User: How does this starting nanobody sit on its target, a DUF5655 domain-containing protein from a Flavobacteriales bacterium?

Target: MALVDDWPDVRWEFASGSFMAKVPTTFLRVRPRSRDVQVTFMLDRVVDEFPVTEHIQQSARRVAHAVHVDDPAQVDGQLLNWLREAHALCRR

Starting binder: DVQLQASGGGSVQAGGSLRLSCVASQNIFSFLFMGWYRQVPGSQRERVALIFNKLIAYAGSVEGRFTISRDNAKNSIYLQMNNLKPEDSAVYYCRARGRGDYWGQGTQVTVSS

Predicted structure:
């Protein structure tokens, strides 16, 4: 499992149809849907560029961002870099 | 026309192992995700394991005992089931989601104490 499988302190939980990765707070949510997979990750900044389709301010220093994946190739270097940033952020 | 054929079920004593196979009629790297589900009569089908790209996730009840894997050259996914328990007895189905939603016919796993 290469997406986040070697990253330190990651614990997976499954609830309400979503897989959530925590360190110890949630940095990544993977929600399989009928036509795509919604990938949500936490940053301390706003990313308003393709392929991010929405972002929601969760708190003063946490912004949730969503990417919709309907092709495995969309799990690319840019997405992985955002996930690494989210992982580092939520470990603090 | 996508077909999934699941096999490898059978009867085994508690503590035993089985390996399920699911062969797809097309390249599996084109699917968005694949997985294994199980169903006991009278209950809803439950997700046991999921492959989404390189992400693999398991139901808590099977984590550490079951391993899902993929062989793209054989258009197959597998479920290695170790340390089987009577509560693992169910019909196991493979699923692939791509342009459509495809299910195998199921394979029975029976674990006796």
């Amino acid at each position: 499992m290469a997406l986040v499988d070697d990253w330190p302190d990651v614990r997976w939980e499954f609830a309400s149809g979503s897989f959530m990765a925590k360190v110890p707070t949630t940095f990544l949510r993977v929600r399989p849907r009928s036509r795509d997979v919604q990938v949500t990750f936490m940053l301390d900044r706003v990313v308003d560029e393709f392929p991010v389709t929405e972002h929601i301010q969760q708190s003063a220093r946490r912004v949730a961002h969503a990417v919709h994946v309907d092709d495995p190739a969309q799990v690319d270097g840019q997405l992985l870099n955002w996930l690494r940033e989210a992982h580092a952020l939520c470990r603090r | 026309d996508v077909q999934l054929q699941a096999s490898g079920g059978g009867s085994v004593q508690a503590g035993g192992s089985l390996r399920l196979s699911c062969v797809a009629s097309q390249n599996i790297f084109s699917f968005l995700f694949m997985g294994w589900y199980r169903q006991v009569p009278g209950s809803q089908r439950e997700r046991v394991a999921l492959i989404f790209n390189k992400l693999i996730a398991y139901a808590g009840s099977v984590e550490g005992r079951f391993t899902i894997s993929r062989d793209n050259a054989k258009n197959s996914i597998y479920l290695q089931m170790n340390n089987l328990k009577p509560e693992d007895s169910a019909v196991y189905y493979c699923r692939a989601r791509g342009r459509g939603d495809y299910w195998g016919q199921g394979t029975q796993v029976t674990v006796s104490s």

Reply: It has no reliably predicted placement. Nothing here comes from an assay: all structures and binding effects are computed. Residues are numbered sequentially along each chain, not by an antibody scheme.

User: What happens to affinity when R97I is introduced into the binder?

Reply: Predicted affinity rises. The binder now takes a defined position, with Ile97 in CDR3 against the target's Arg35 and Asp36. Removing a positive charge near Arg35 may relieve repulsion. This mutant becomes the running best, the base for further swaps.

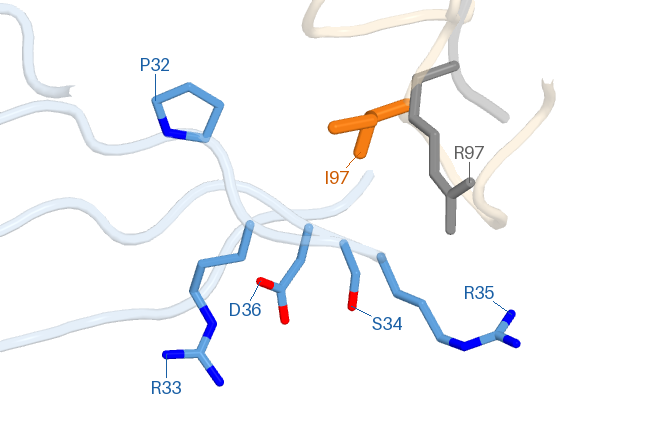
R97I near target residues Pro32 through Asp36, with the old side chain gray, the new one orange and the target's residues blue. Each close-up shows one of several predicted models, with close polar atoms joined by dashes; the discussion ignores those that don't recur across predictions.

User: Does the I56L/G100Y mutant retain less affinity than the running best?

Reply: Yes, it is predicted to retain less. Before the swaps, Ile56 in CDR2 grazes target Phe19, and Gly100 in CDR3 grazes target Ser34 and Arg35. Afterward the binder has no dependable placement. Such faint contacts don't explain the loss, and neither swap is kept.

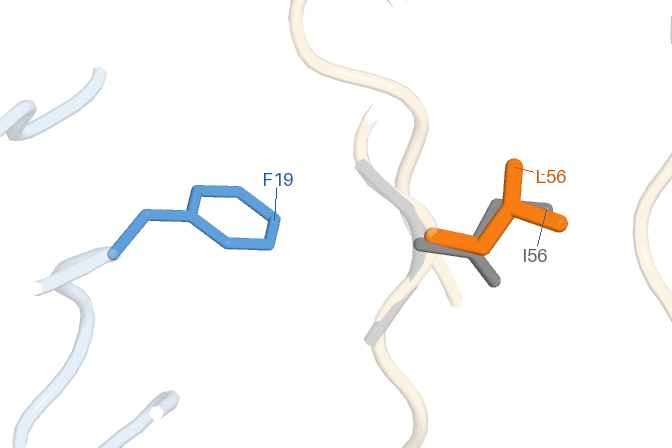
I56L beside target Phe19, with the mutant laid onto the earlier pose.

User: How would binding shift if the binder took on L32P/I56T?

Reply: It would probably strengthen, by prediction, and both swaps carry forward. In CDR1, binder Pro32 keeps leucine's contacts with target Val69 through Pro72 but gives up Met1 and Val37. Position 56 now brushes target Trp12 instead of Phe19. The binder shifts, bringing its framework Arg47 onto target Gly17 and Phe19. Proline may stiffen the loop usefully, though neither swap is tested alone.

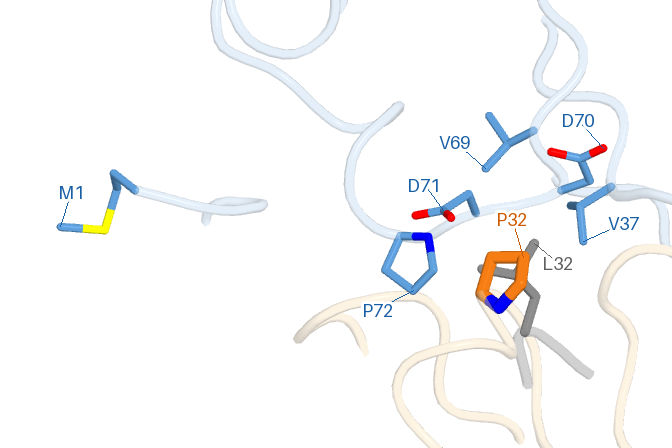
L32P with target Met1, Val37 and Val69 through Pro72.

User: Briefly: A57S and binding?

Reply: It impairs predicted binding, so Ala57 stays. This CDR2 alanine nestles against target Trp12 and Phe14, whereas serine keeps only Phe14. The pose moves, pulling binder Pro32 off target Val69, Asp70 and Asp71. A hydroxyl may be a poor match for that aromatic patch.

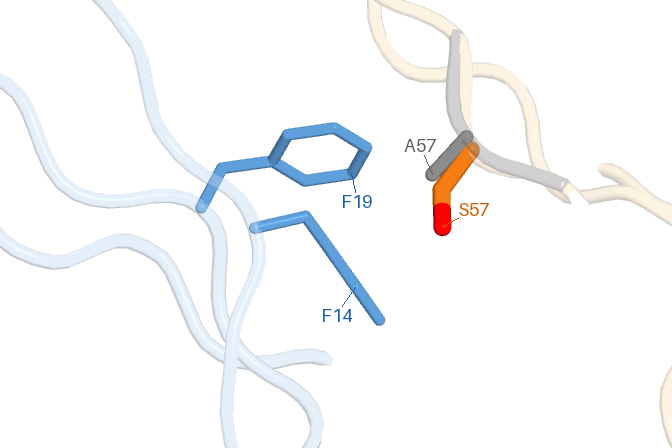
A57S with target Phe14 and Phe19, the old binder laid onto the new pose.

User: How would you describe the impact of S30R on binding?

Reply: Positive, most likely, in the model, and the swap is kept. Ser30 in CDR1 skims target Asp70 and Pro72, and arginine also just reaches Asp71. A positive charge near these acidic residues could help even without close packing.

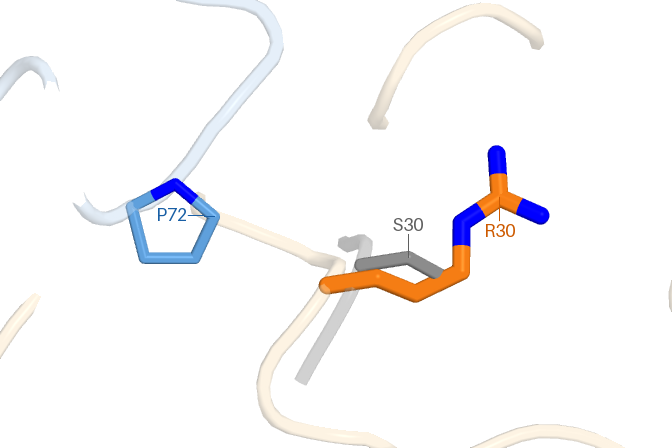
S30R beside target Pro72.

User: What happens to affinity with L55V/A59F?

Reply: Predicted affinity falls sharply. In the running best's CDR2, Leu55 rests on target Val4 and Trp12, and Ala59 on target Phe14. The mutant cannot be placed reliably and is dropped. Valine may be too short, or phenylalanine too bulky.

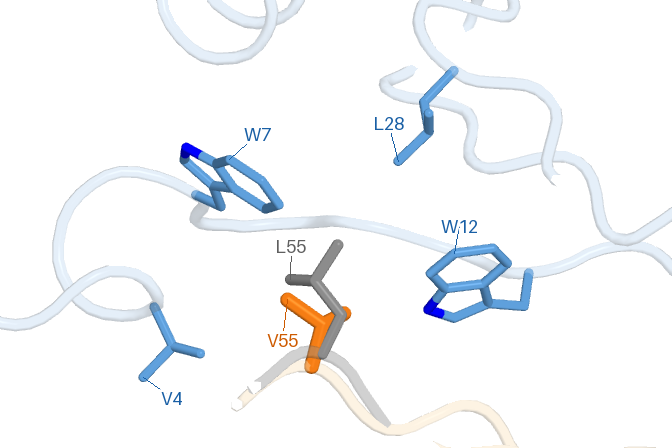
L55V laid onto the earlier pose, near target Val4, Trp7, Trp12 and Leu28.

User: Does F33V/L55W/G100L retain less affinity than the running best?

Reply: Yes, far less is predicted, so it is set aside. Phe33 in CDR1 lies against target Phe19, Val30, Pro32 and Val37, a hydrophobic surface that valine would probably underfill. Tryptophan might also crowd Leu55's site. With no settled pose for the mutant, the cause stays uncertain.

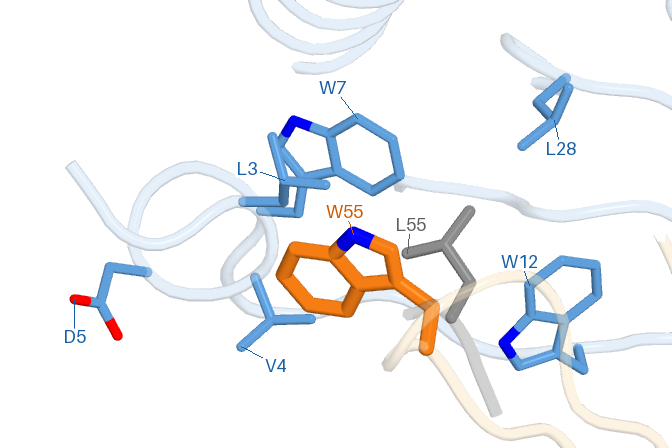
L55W laid onto the earlier pose, near target Val4, Trp7 and Trp12.

User: How would binding shift with N53F/T56A/G100N?

Reply: It is expected to weaken greatly, so the running best stands. Asn53 in CDR2 leans on target Val75, while binder Thr56 and Gly100 make only glancing contacts. The mutant loses its defined placement. A ring may not fit at position 53, but the swaps' effects cannot be separated.

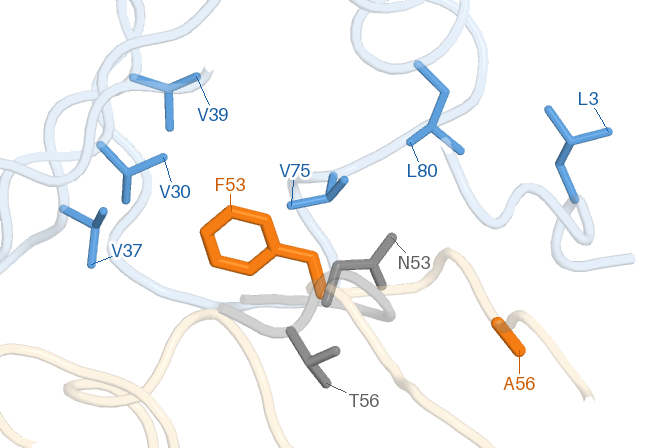
N53F/T56A with target Leu3, Val30, Val37, Val39, Val75 and Leu80.

User: Briefly: F31L/L55K and binding?

Reply: The pair severely impairs modelled binding and is discarded. No trustworthy pose remains. Phe31 in CDR1 only brushes target Pro72 beforehand, so the likelier trouble is lysine's charge where Leu55 meets the target's hydrophobic Val4 and Trp12.

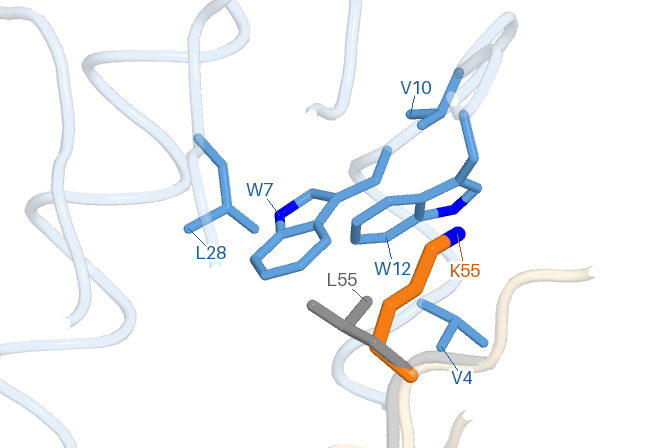
L55K laid onto the earlier pose, near target Val4, Val10 and Trp12.

User: How would you describe the impact of F29S/Y58V?

Reply: Most likely positive, according to the prediction, and both swaps are kept. Before and after, position 29 in CDR1 skims target Pro72 and position 58 in CDR2 skims target Phe14. Elsewhere, binder Leu50 and Ala57 gain packing against Phe14. Trimming peripheral rings may let their neighbours settle closer.

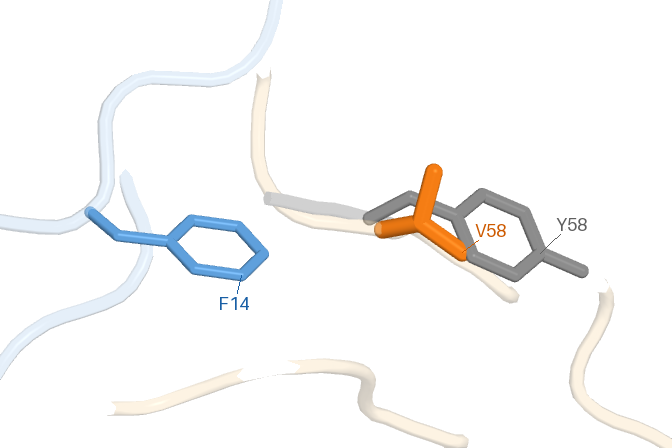
Y58V beside target Phe14.

User: What happens to affinity when P32S/R95E is introduced?

Reply: Computed affinity falls steeply, and neither swap stays. Binder Pro32 covers target Val69 through Pro72, while serine just reaches Pro72. In CDR3, Arg95 grazes the target's Pro32, but glutamate finds no lasting partner. The pose shifts, and binder Arg47 leaves target Phe14, Ala15 and Gly17. Losing proline's packing and reversing a charge could both contribute.

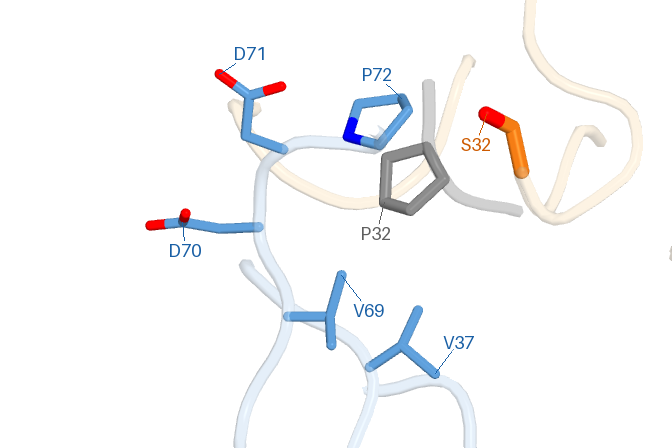
P32S with target Val37 and Val69 through Pro72.

User: Does F31H/G100K retain less affinity than the running best?

Reply: Yes, much less in the model, so it is dropped. Both positions keep their light contacts, 31 with target Pro72 and 100 with target Ser34 and Arg35. Binder Ile97 trades target Val37 for Arg33 and Arg35, and binder Ala59 loses target Phe14. Lysine near Arg35 may be unfavorable, but the local contacts hardly explain so large a loss.

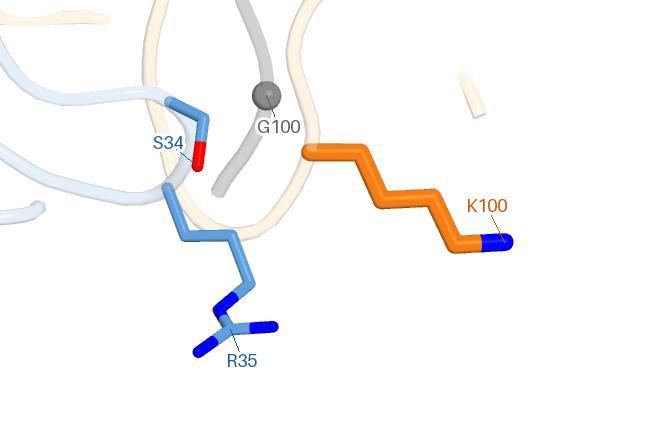
G100K beside target Ser34 and Arg35.

User: How would binding shift if the binder took on A57M/V58W/G100Q?

Reply: The prediction is that it would weaken a great deal. Met57 keeps target Trp12 but exchanges Phe14 for Phe19, Trp58 makes no consistent contact, and Gln100 stays peripheral. Binder Phe33 loses target Phe19 and Val30, although binder Arg99 gains a salt bridge to target Asp70. Added bulk in CDR2 may pry the surfaces apart. None of this carries forward.

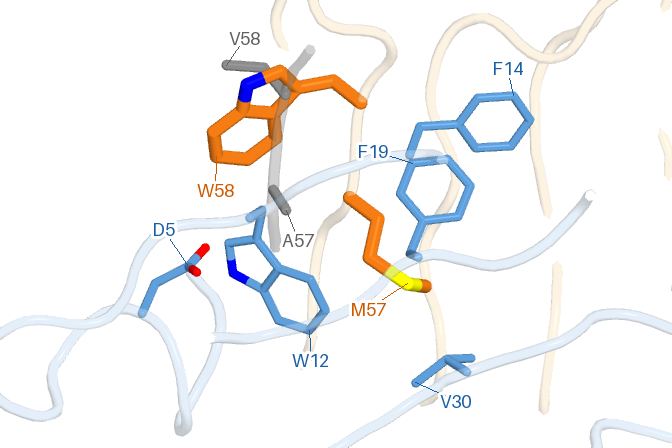
A57M/V58W with target Trp12, Phe14 and Phe19.

User: Briefly: K54R/A57V and binding?

Reply: The pair impairs predicted binding and is not kept. Position 54 in CDR2 moves from target Ala2 to Met1. Val57 still meets target Trp12 and Phe14, but binder Leu50 loses Phe14 and binder Arg47 loses target Ala15. Even valine may be too large here, though it is not tested alone.

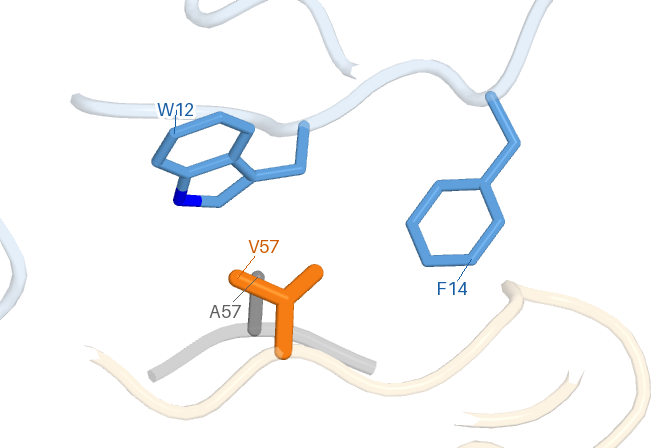
A57V beside target Trp12 and Phe14.

User: How would you describe the impact of F52L/N53S/K54F?

Reply: Positive, most likely: predicted binding improves, making this the running best. Where Lys54 meets target Ala2, Phe54 reaches the target's hydrophobic Val75, Leu80 and Leu83, and its backbone hydrogen-bonds to those of Leu3 and Val4. Leu52 keeps target Val30 but releases Val37, Val39 and Val75, and Ser53 touches Val75 more lightly than asparagine does. Binder Thr56 gains a backbone hydrogen bond to target Asp5. The smaller residues may make room for the new ring, so credit goes to the set.

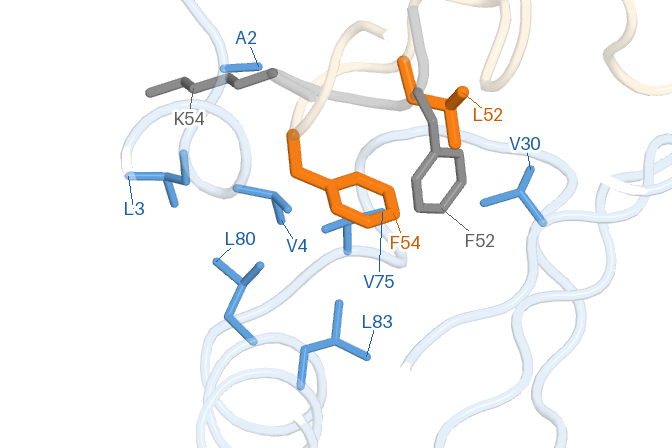
F52L/K54F with target Leu3, Val4, Val30, Val75, Leu80 and Leu83.

User: What happens to affinity with S53A?

Reply: Predicted affinity falls, so Ser53 stays. Serine lightly contacts target Met1, Ala2, Pro72 and Val75, while alanine grazes only Met1. The hydroxyl may help the loop fit, though no specific hydrogen bond accounts for it.

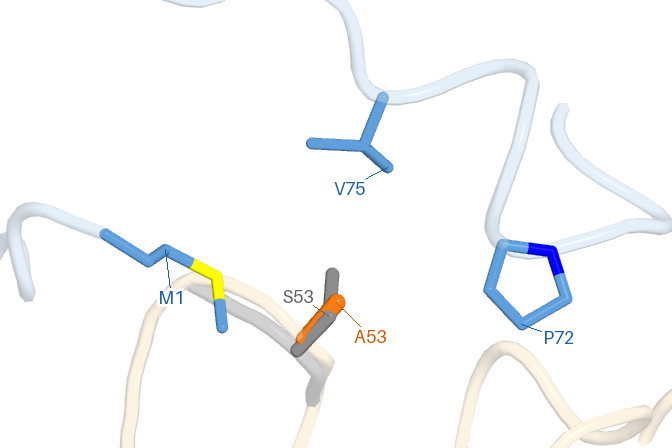
S53A with target Met1, Pro72 and Val75.

User: Does L50V/L55Y retain less affinity than the running best?

Reply: Yes, it is computed to retain far less and is set aside. Leu50 in CDR2 spans target Phe14 and Phe19, but the shorter valine reaches only Phe19. Tyr55 keeps target Trp12 and loses Val4, and binder Phe54 loses target Leu80. Thinner hydrophobic packing is a plausible cause.

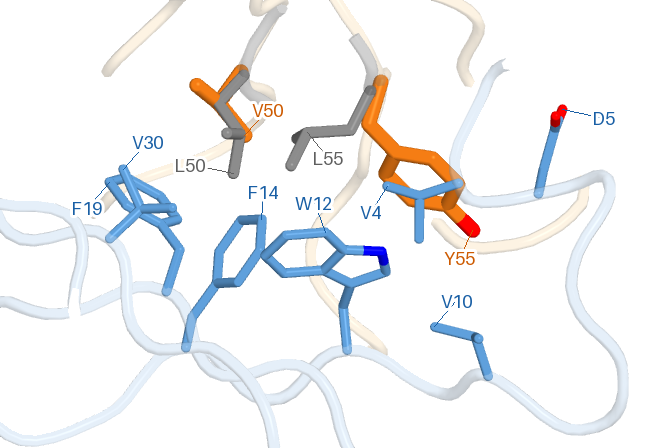
L50V/L55Y with target Val4, Trp12, Phe14 and Phe19.

User: How would binding shift with L55Y alone?

Reply: It would likely weaken, in the model, so Leu55 stays. Tyrosine keeps target Val4 and Trp12, adds Val10 and hydrogen-bonds to Trp12. However, binder Phe54 loses its backbone bond to target Leu3, and binder Arg47 its bond to target Ser18. These losses may outweigh the local gains. The drop is smaller than with L50V/L55Y, suggesting that L50V adds harm in that pair.

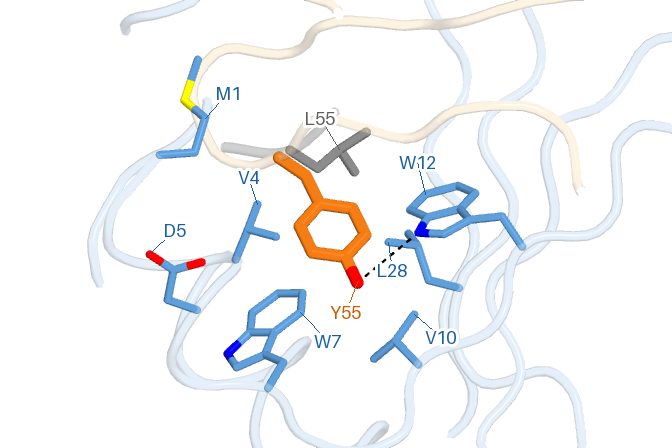
L55Y with target Val4, Val10, Trp12 and Leu28.

User: Which design comes out best overall?

Reply: The one carrying F29S/S30R/L32P/F52L/N53S/K54F/I56T/Y58V/R97I. It is predicted to bind far better than the start, with a confidently modelled interface.

Final binder: DVQLQASGGGSVQAGGSLRLSCVASQNISRFPFMGWYRQVPGSQRERVALILSFLTAVAGSVEGRFTISRDNAKNSIYLQMNNLKPEDSAVYYCRAIGRGDYWGQGTQVTVSS

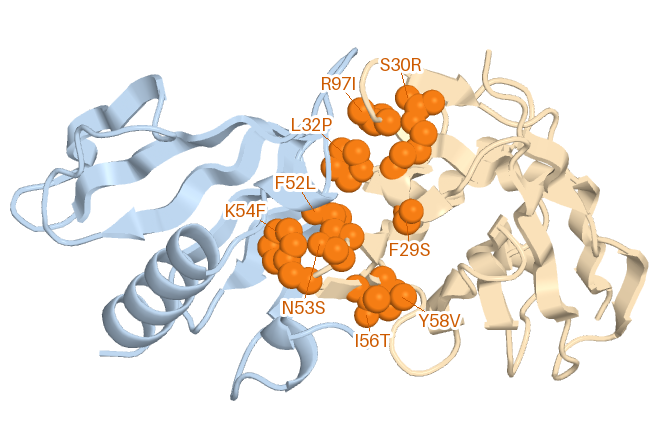
The whole final complex, with the target pale blue, the binder pale orange and side chains that differ from the start as orange spheres.

User: What does this target want from a binder?

Reply: The predictions favor a closely fitted hydrophobic face built mainly from CDR2. Binder Phe54, alongside the smaller Leu52 and Ser53, supplies a ring for target Val75, Leu80 and Leu83. Leucines at 50 and 55 and alanines at 57 and 59 cover the target's aromatic Trp12, Phe14 and Phe19, helped by framework Arg47. Hydrogen bonds from binder Phe54's backbone and Thr56 secure target Leu3 through Asp5.

In CDR1, they favor proline at 32 against target Val37, Val69 and Pro72, phenylalanine at 33 against target Phe19, Pro32 and Val37, and arginine at 30. In CDR3, they favor uncharged Ile97 by target Pro32 and Asp36. Binder Arg99 forms salt bridges with target Asp70 and Asp71, and the backbones of binder Arg99 and Asp101 pair with target Arg35 and Ser34.

The predictions disfavor serine at 57, alanine at 53 and tyrosine at 55, each tested alone. Every mutant that replaces Leu55, Ala57 or Gly100, or shrinks Phe33 or Leu50, also fares worse, though mostly in combinations that leave the blame uncertain.